The starting design was a 92-residue minibinder that set its strands and a helix against a bacterial enzyme, demethyldecarbamoylnovobiocin O-methyltransferase. All structures and outcomes here were computed predictions, untested by experiment.

Target sequence: MKGDLRTGACEMDRSDQLENIDGEYLASEISRLRAAYLDLMCDSLVGRLNRDPAIQPHIGGYDENHRLNGWDWPSVAPSMIGARRMRHLRAECERVISGGVAGDFLEAGVWRGGAAMMMRAALKAYGVTDRRVIAADTFDGQPLDTDPEDSAAFLREEPVFAVPLYEVRATFERYGLLDRQVVFLEGPFAETLANAPVERLAILRLDGDTFSSARDTLAALYDKLSPGGSVILDDYYLFEDNRRAVDIFRAEREIVDPIVGIDDYGGYWVKERRSTAC

Starting binder: MIARIDLYVFNGRLIVIKFYDKDGKKLDSVLALSYKPMPKKEILELVVKVLKALKIKDLDKNFEAIMYRFDGGKDKRKLDAEDVEFIREGLK

A model of the two together, with the target as the first chain:
């Protein structure tokens, strides 16, 4: 008896085709809307969206090039790092999320909290519920016991840097970013970071300006950074004592991962990834 | 009346100007980031621009300026009479 029916005739299952097309369309739309949300978030957080005037009197309002390059500070927006460093932070968040680099996100030195908000917004946009953003600051400006010879010590008495915790929390809330995935560590880094409630980090962002802030942050937290995770240095090219502390730490740990420039002020490195799959 | 300013310069960028009266009392501070490294002359031009933006027209007769530089080392220097006069002339 011969089999005379053509099994596997060329007709594709229309239901499977429609489900694949609908799935690809939905994934594309989610990706597009996610990108739009994060684009608006970046621009809002640095005050580019609403052309937030600079606090610097000689700029005399809003200057696009200053805001893009982090050369000025916004009057009310929650981040002074400028659009280039903010977009870099977003991209690092997306990379570690999509690349499966395990761990929480931490910023040491947060000012009004804008970079920490970017990190929380990235987790929100990707539907990530098992990672936290940890924002560590005195929430009272630079510590009074800062070494007076530190290149950043002149900032100790500047009121603009003394942003209290209740104000930072209120800004997180207005952005819809205040929830159980945000942790605030209030106090000097020497007192808080060694006991930070974190087991693993995917992003470690240093923005504390001084030698001791970089030393204490790296000493407490670098070993918790996952392979493929990033150390982001907001001040590496501005405050020479902060840079010196970073360079000493790297030399002591024989870290050879290259520091890559972000803009005029910031740099970062990626901790060597042990098992990267393309 | 402003009798002294302290200028904080990092890798050629003017970051902060602090203002003091004749008795050494801190009056205020202004964050005045230059967007690029600048030679001293251009830093002084930026100082004048900031003072004008604050509507400051007169300085104490004994006005002095101290520059703190962090340019691969640490340096504290009182500006000379020529530099102080540059600032005064710029406010006219």
């Amino acid at each position: 008896m011969k089999g005379d029916l053509r099994t596997g005739a060329c007709e594709m299952d229309r239901s499977d085709q429609l489900e694949n097309i609908d799935g690809e369309y939905l994934a594309s739309e989610i990706s597009r809307l996610r990108a739009a949300y994060l684009d608006l978030m970046c621009d809002s957080l640095v005050g580019r969206l609403n052309r937030d005037p600079a606090i610097q009197p000689h700029i005399g309002g809003y200057d696009e090039n200053h805001r893009l390059n982090g050369w000025d500070w916004p009057s009310v927006a929650p981040s002074m790092i400028g659009a280039r460093r903010m977009r870099h932070l977003r991209a690092e968040c997306e990379r570690v999320i999509s690349g499966g680099v395990a761990g929480d996100f931490l910023e040491a030195g947060v000012w009004r909290g804008g970079a920490a908000m970017m990190m929380r917004a990235a987790l929100k946009a990707y539907g990530v519920t098992d990672r936290r953003v940890i924002a560590a600051d005195t929430f009272d400006g630079q510590p009074l016991d800062t070494d007076p010879e530190d290149s950043a010590a002149f900032l100790r008495e500047e009121p603009v840097f003394a942003v209290p915790l209740y104000e930072v929390r209120a800004t997180f809330e207005r952005y819809g970013l205040l929830d159980r995935q945000v942790v605030f560590l209030e106090g000097p880094f020497a007192e808080t970071l060694a006991n930070a409630p974190v087991e693993r980090l995917a992003i470690l962002r240093l923005d504390g300006d001084t030698f001791s802030s970089a030393r204490d942050t790296l000493a407490a937290l670098y070993d918790k950074l996952s392979p493929g995770g990033s150390v982001i240095l907001d001040d590496y090219y501005l405050f020479e004592d902060n840079r010196r502390a970073v360079d000493i730490f790297r030399a002591e740990r024989e870290i050879v991962d290259p520091i890559v420039g972000i803009d005029d002020y910031g740099g970062y490195w990626v901790k060597e990834r042990r098992s990267t799959a393309c | 009346m402003i009798a002294r300013i302290d200028l904080y310069v990092f890798n050629g960028r003017l970051i902060v100007i602090k203002f003091y009266d004749k008795d050494g009392k801190k009056l205020d501070s202004v964050l005045a980031l230059s967007y690029k490294p600048m030679p001293k002359k251009e830093i002084l031009e930026l100082v004048v621009k900031v003072l004008k933006a604050l509507k400051i027209k007169d300085l104490d007769k004994n006005f002095e300026a101290i520059m703190y530089r962090f340019d691969g080392g640490k340096d504290k220097r009182k500006l000379d009479a020529e530099d102080v006069e540059f600032i005064r002339e710029g406010l006219k």

Binder Phe10 sat among the target's Ser151, Phe154, Leu238 and Phe239. Binder Leu31, Leu33 and Tyr35 covered a patch around target Trp71 and Trp73, while the binder's helix leaned on the target loop carrying Pro57 and His58. Each mutant was built from the best design so far, called the parent sequence, and compared with it.

The first mutant, with tyrosine in place of Phe10, had a predicted affinity similar to that of the parent sequence. This first-strand residue gained hydrogen bonds to the backbone of target Phe239 and Glu240 but lost touch with Phe154. Gain and loss may have cancelled, and phenylalanine stayed.

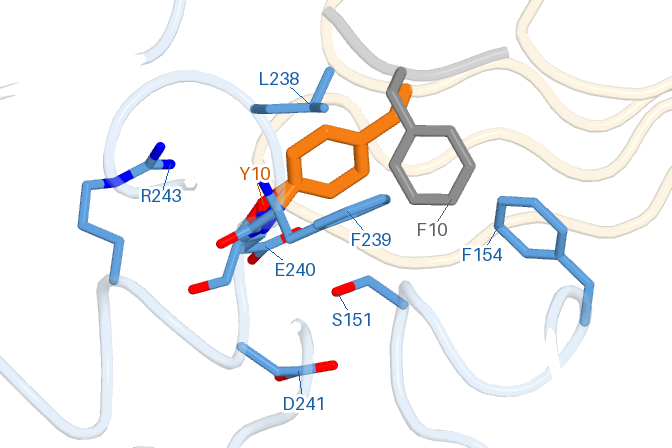
Tyrosine (orange) in place of Phe10 (gray), with target residues in blue, including Phe154, Phe239 and Glu240. Only one of the repeated predictions is pictured each time, with dashes for its possible hydrogen bonds; only those that persist from model to model count as bonds in the text.

With glutamate in place of Ala53, the modelled complex was far looser. Both side chains reached from the helix to target Pro57, but elsewhere the binder lost contacts with target Trp73, Phe154 and Tyr265. A larger, charged group probably fitted poorly against the nonpolar proline ring.

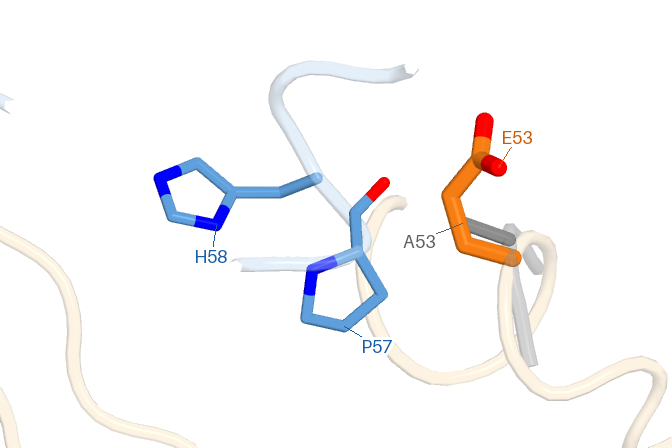
Glutamate in place of Ala53, beside target Pro57 and His58.

Glutamate in place of Lys36 was predicted to be unfavorable for binding. Neither side chain at this loop position kept a consistent contact with the target, so the contacts did not explain the cost of reversing the charge.

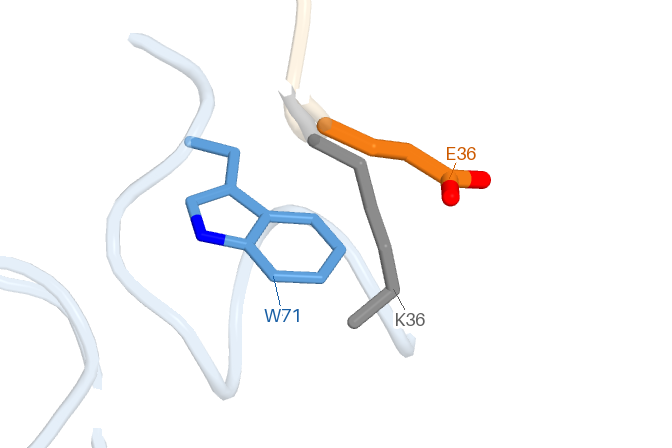
Glutamate in place of Lys36, with target Trp71.

Tryptophan in place of Phe10 lowered the predicted affinity. Like tyrosine, it traded target Phe154 for Glu240 and kept Ser151, Leu238 and Phe239. It formed none of tyrosine's hydrogen bonds, however, which may have left the trade uncompensated.

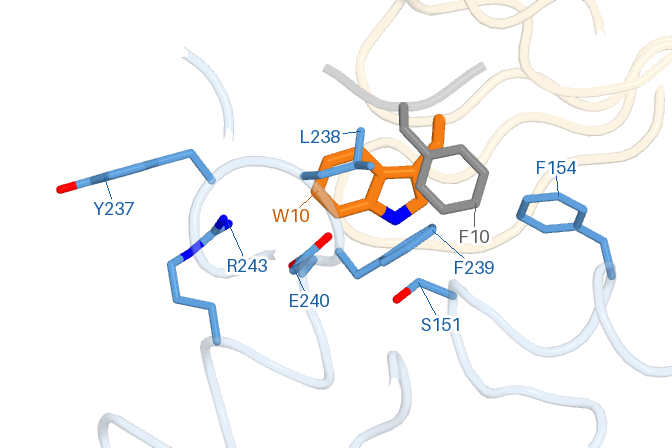
Tryptophan in place of Phe10, among target Ser151, Phe154, Leu238, Phe239 and Glu240.

Methionine in place of Ile15, together with asparagine in place of Tyr35, gave a complex expected to be looser. On the second strand, methionine kept target Phe154 and added Leu238. The loop asparagine still met target Trp71 but no longer reached His66. Neither mutation was tried alone, so the blame could not be assigned.

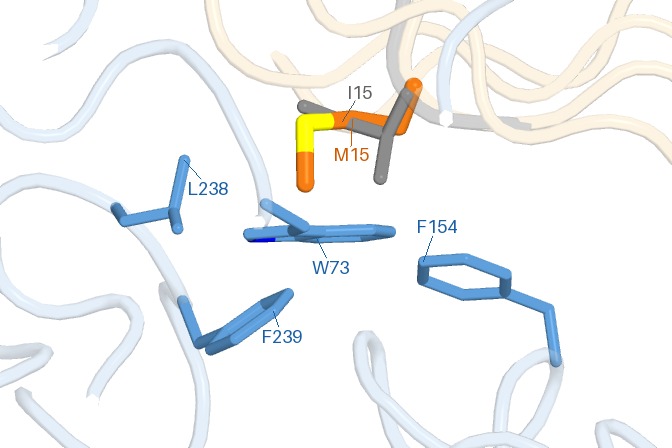
Methionine in place of Ile15, with target Trp73, Phe154, Leu238 and Phe239.

Phenylalanine in place of Tyr8 had an unfavorable computed effect on binding. The first-strand ring still lay against target Phe154, but without its hydroxyl the binder shifted. It gained contacts with target Gln56, His58 and Leu238, while binder Arg13, Ile15 and Val30 left target Tyr265, Phe154 and Pro57, respectively. Why the hydroxyl mattered was unclear from the contacts.

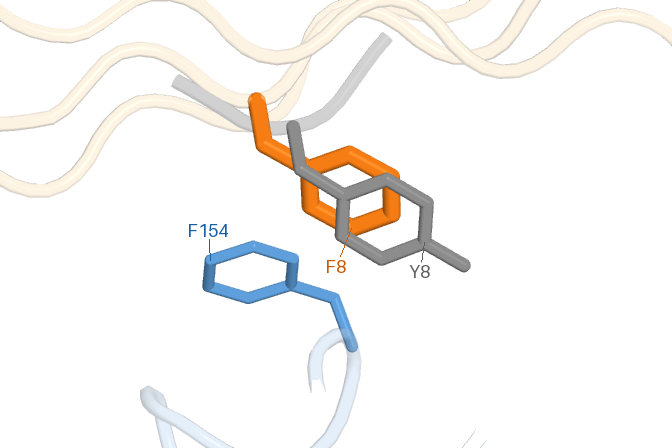
Phenylalanine in place of Tyr8, next to target Phe154.

Arginine in place of Leu33, together with aspartate in place of Ile66, raised the predicted affinity. On the third strand, arginine kept leucine's contacts with target Trp71 and Trp73, added Tyr265 and hydrogen-bonded to the backbone of Gly70. Arginine can lie against aromatic rings while donating hydrogen bonds, which may have outweighed the nearby positive charge of target Arg85. Binder position 66, on the fourth strand, had no lasting target contact before or after, although its contribution could not be separated out.

Elsewhere, binder Leu14 met target Leu238 and Phe239, and binder Asp28 hydrogen-bonded to target His58. Binder Leu46 and Lys49 left that histidine, and Ile15 left target Phe154. This double mutant became the parent sequence.

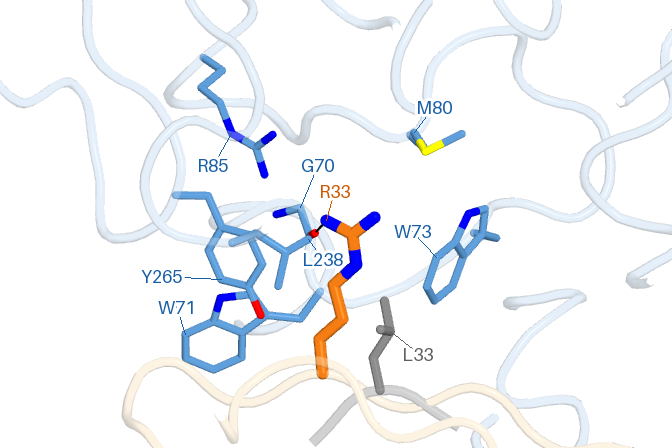
Arginine in place of Leu33, with target Gly70, Trp71, Trp73, Arg85 and Tyr265.

The complex with glutamate in place of Val30 was predicted to be far looser. The third-strand valine had rested against target Pro57 and His58, and the mutant could not be placed reliably on the target. Burying a carboxylate where a small hydrophobic group had fitted was a plausible cause.

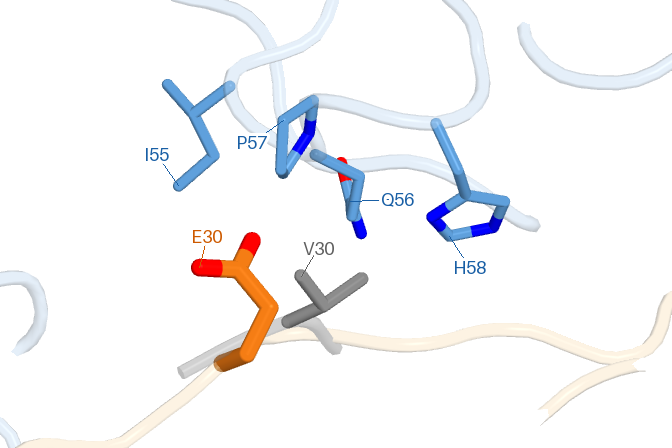
Glutamate in place of Val30, with target Ile55, Gln56, Pro57 and His58.

Serine in place of Val50, combined with tyrosine in place of Leu54, was strongly unfavorable for predicted binding. Both helix residues had touched target Ile59, and no dependable binding arrangement emerged without them. Serine may have offered too little nonpolar surface, tyrosine too much bulk, or both.

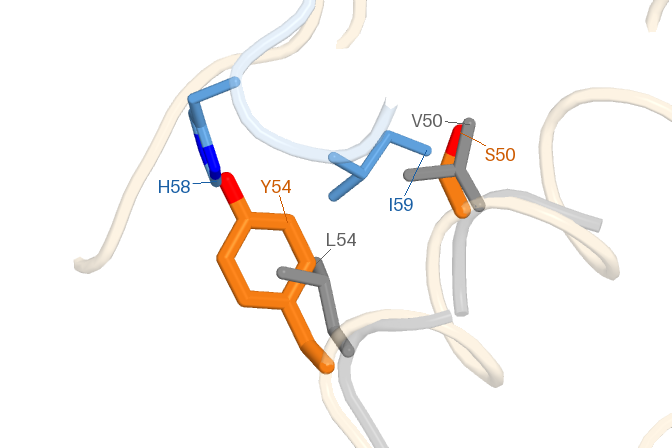
Serine in place of Val50 and tyrosine in place of Leu54, laid onto the parent sequence's pose beside target His58 and Ile59.

The mutant with glutamate in place of Asp28 had far lower predicted affinity. The third-strand aspartate had hydrogen-bonded to target His58, and with glutamate the binder's placement became uncertain. The charge was unchanged, which suggested that side-chain length mattered here.

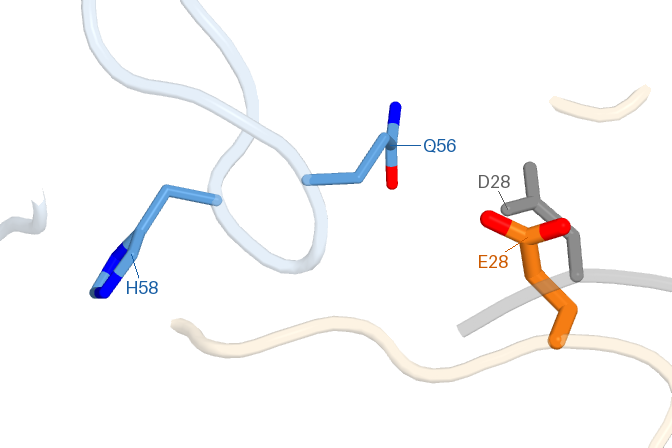
Glutamate in place of Asp28, near target Gln56 and His58.

With glycine in place of Tyr35, the modelled complex was tighter. Tyrosine had leaned on target Trp71, whereas glycine only grazed Trp71, Asp264 and Tyr265. Binder Arg13 gained a hydrogen bond to the backbone of target Tyr237 and lost one to Asp264, and binder Ser29 lost its backbone bond to target Gln56. The contacts offered no simple explanation, though a smaller, more flexible residue may have let the loop settle. Gly35 joined Arg33 and Asp66 in the parent sequence.

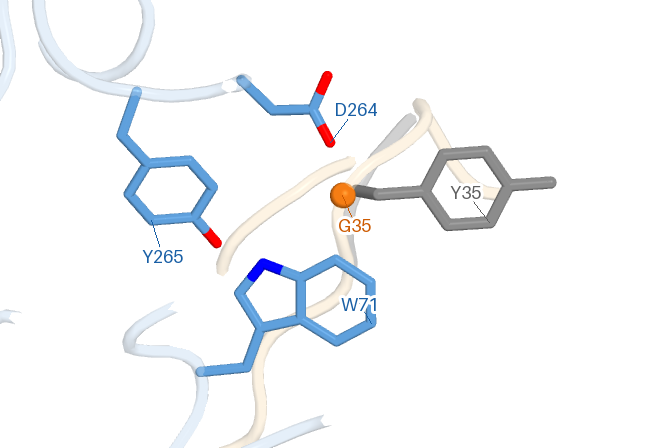
Glycine in place of Tyr35, with target Trp71, Asp264 and Tyr265.

Lysine in place of Phe10, paired with serine in place of Asp71, was computed to be highly unfavorable for binding. Phenylalanine had nestled against target Ser151, Leu155 and Phe239. Lysine hydrogen-bonded to the Ser151 backbone but lay among Phe154, Leu238 and Phe239, probably poor company for a charge. The loop serine made a backbone hydrogen bond to target Glu240, which aspartate had only brushed, and binder Arg13 lost its bonds to target Tyr237 and Tyr265. Either mutation could have contributed.

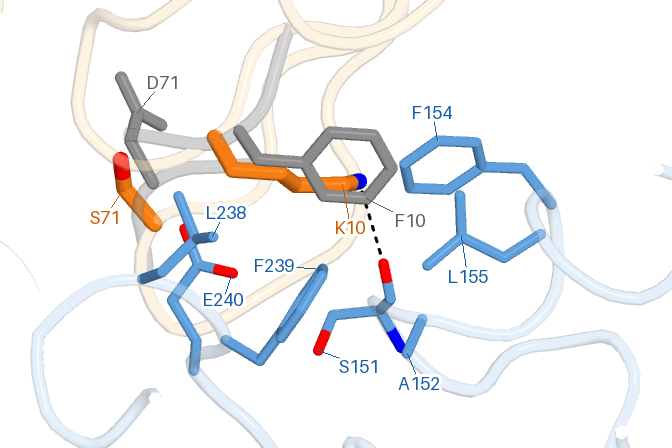
Lysine in place of Phe10 and serine in place of Asp71, with target Ser151, Phe154, Leu238, Phe239 and Glu240.

Proline in place of Arg33 reduced the predicted affinity. The hydrogen bond to target Gly70 and the contacts with Trp71, Trp73 and Tyr265 vanished, leaving a glancing touch on His58. Proline lacks both arginine's reach and a backbone NH, so it may also have distorted the strand.

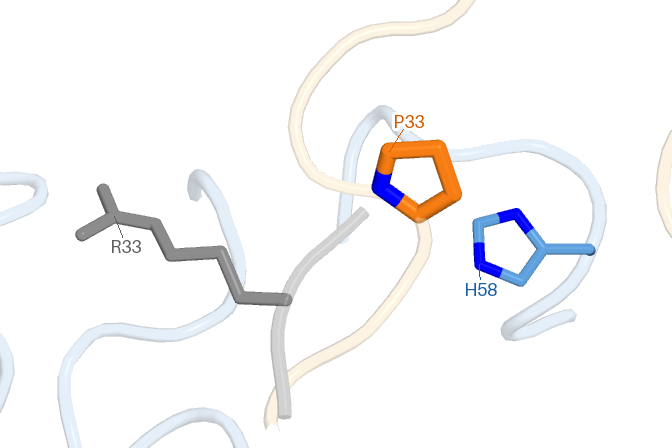
Proline in place of Arg33, with the old binder laid onto the new pose near target His58.

The binder bearing phenylalanine in place of Leu31 was expected to form a looser complex. This third-strand residue kept its backbone hydrogen bond to target Gln56 and its contacts with Trp73, Glu158 and Phe161, but exchanged packing against Gln56 for Leu155 and Val160. Binder Leu14 lost target Leu155, and binder Arg13 lost its bonds to target Tyr237 and Tyr265. The larger ring may have nudged other residues out of position.

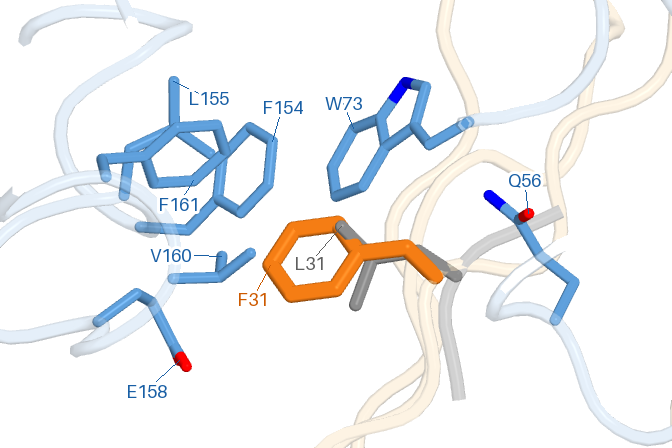
Phenylalanine in place of Leu31, among target Gln56, Trp73, Leu155, Val160 and Phe161.

Arginine in place of Leu14, with glutamate in place of Ser34, had a strongly unfavorable predicted effect on binding. The second-strand leucine had touched target Leu155, Leu238 and Phe239, and arginine kept only Leu238. In the loop, serine's backbone had hydrogen-bonded to target Tyr265, while glutamate also bonded to that tyrosine and lay against it and Trp71. A charge in the hydrophobic patch seemed the likelier problem, but neither mutation was isolated.

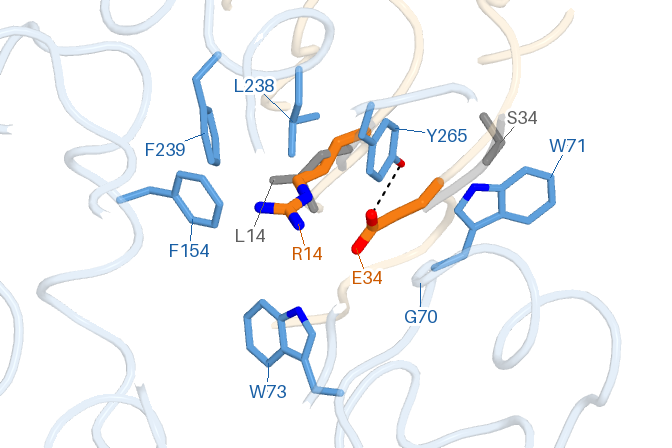
Arginine in place of Leu14 and glutamate in place of Ser34, with target Trp71, Leu238, Phe239 and Tyr265.

The best design overall carried arginine in place of Leu33, glycine in place of Tyr35 and aspartate in place of Ile66. It was predicted to bind far better than the starting design, and its interface was modelled with confidence.

Final binder: MIARIDLYVFNGRLIVIKFYDKDGKKLDSVLARSGKPMPKKEILELVVKVLKALKIKDLDKNFEADMYRFDGGKDKRKLDAEDVEFIREGLK

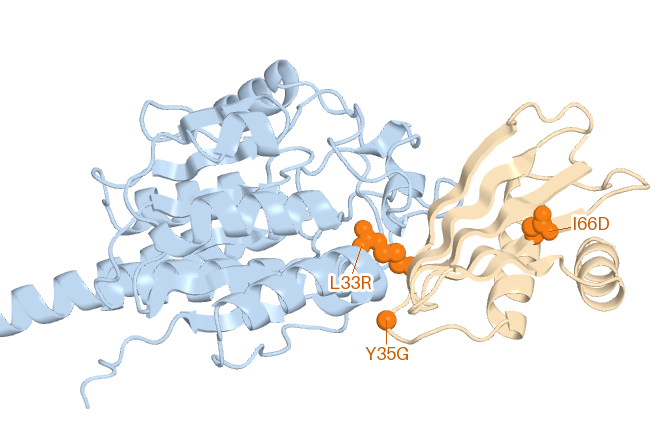
The final complex, with the target in pale blue, the binder in pale orange and the side chains that differ from the start as orange spheres.

Taken together, the predictions favored hydrophobic side chains at binder positions 10 and 14, facing the target patch around Leu155 and Phe239. Phenylalanine or tyrosine suited position 10, and tyrosine suited nearby position 8. Toward the target's tryptophans, they favored leucine at 31, arginine at 33 (introduced alongside Asp66) and glycine at 35. Along the target loop from Pro57 to Ile59, they favored a short, hydrogen-bonding aspartate at binder position 28 and aliphatic residues at 30, 50, 53 and 54. Lysine was preferred to glutamate at 36, where it formed a salt bridge with target Asp264 in the final model. The changes to avoid were charges against nonpolar surfaces, proline at 33, and extra bulk or length at 10, 28 and 31, even when the substitution looked conservative.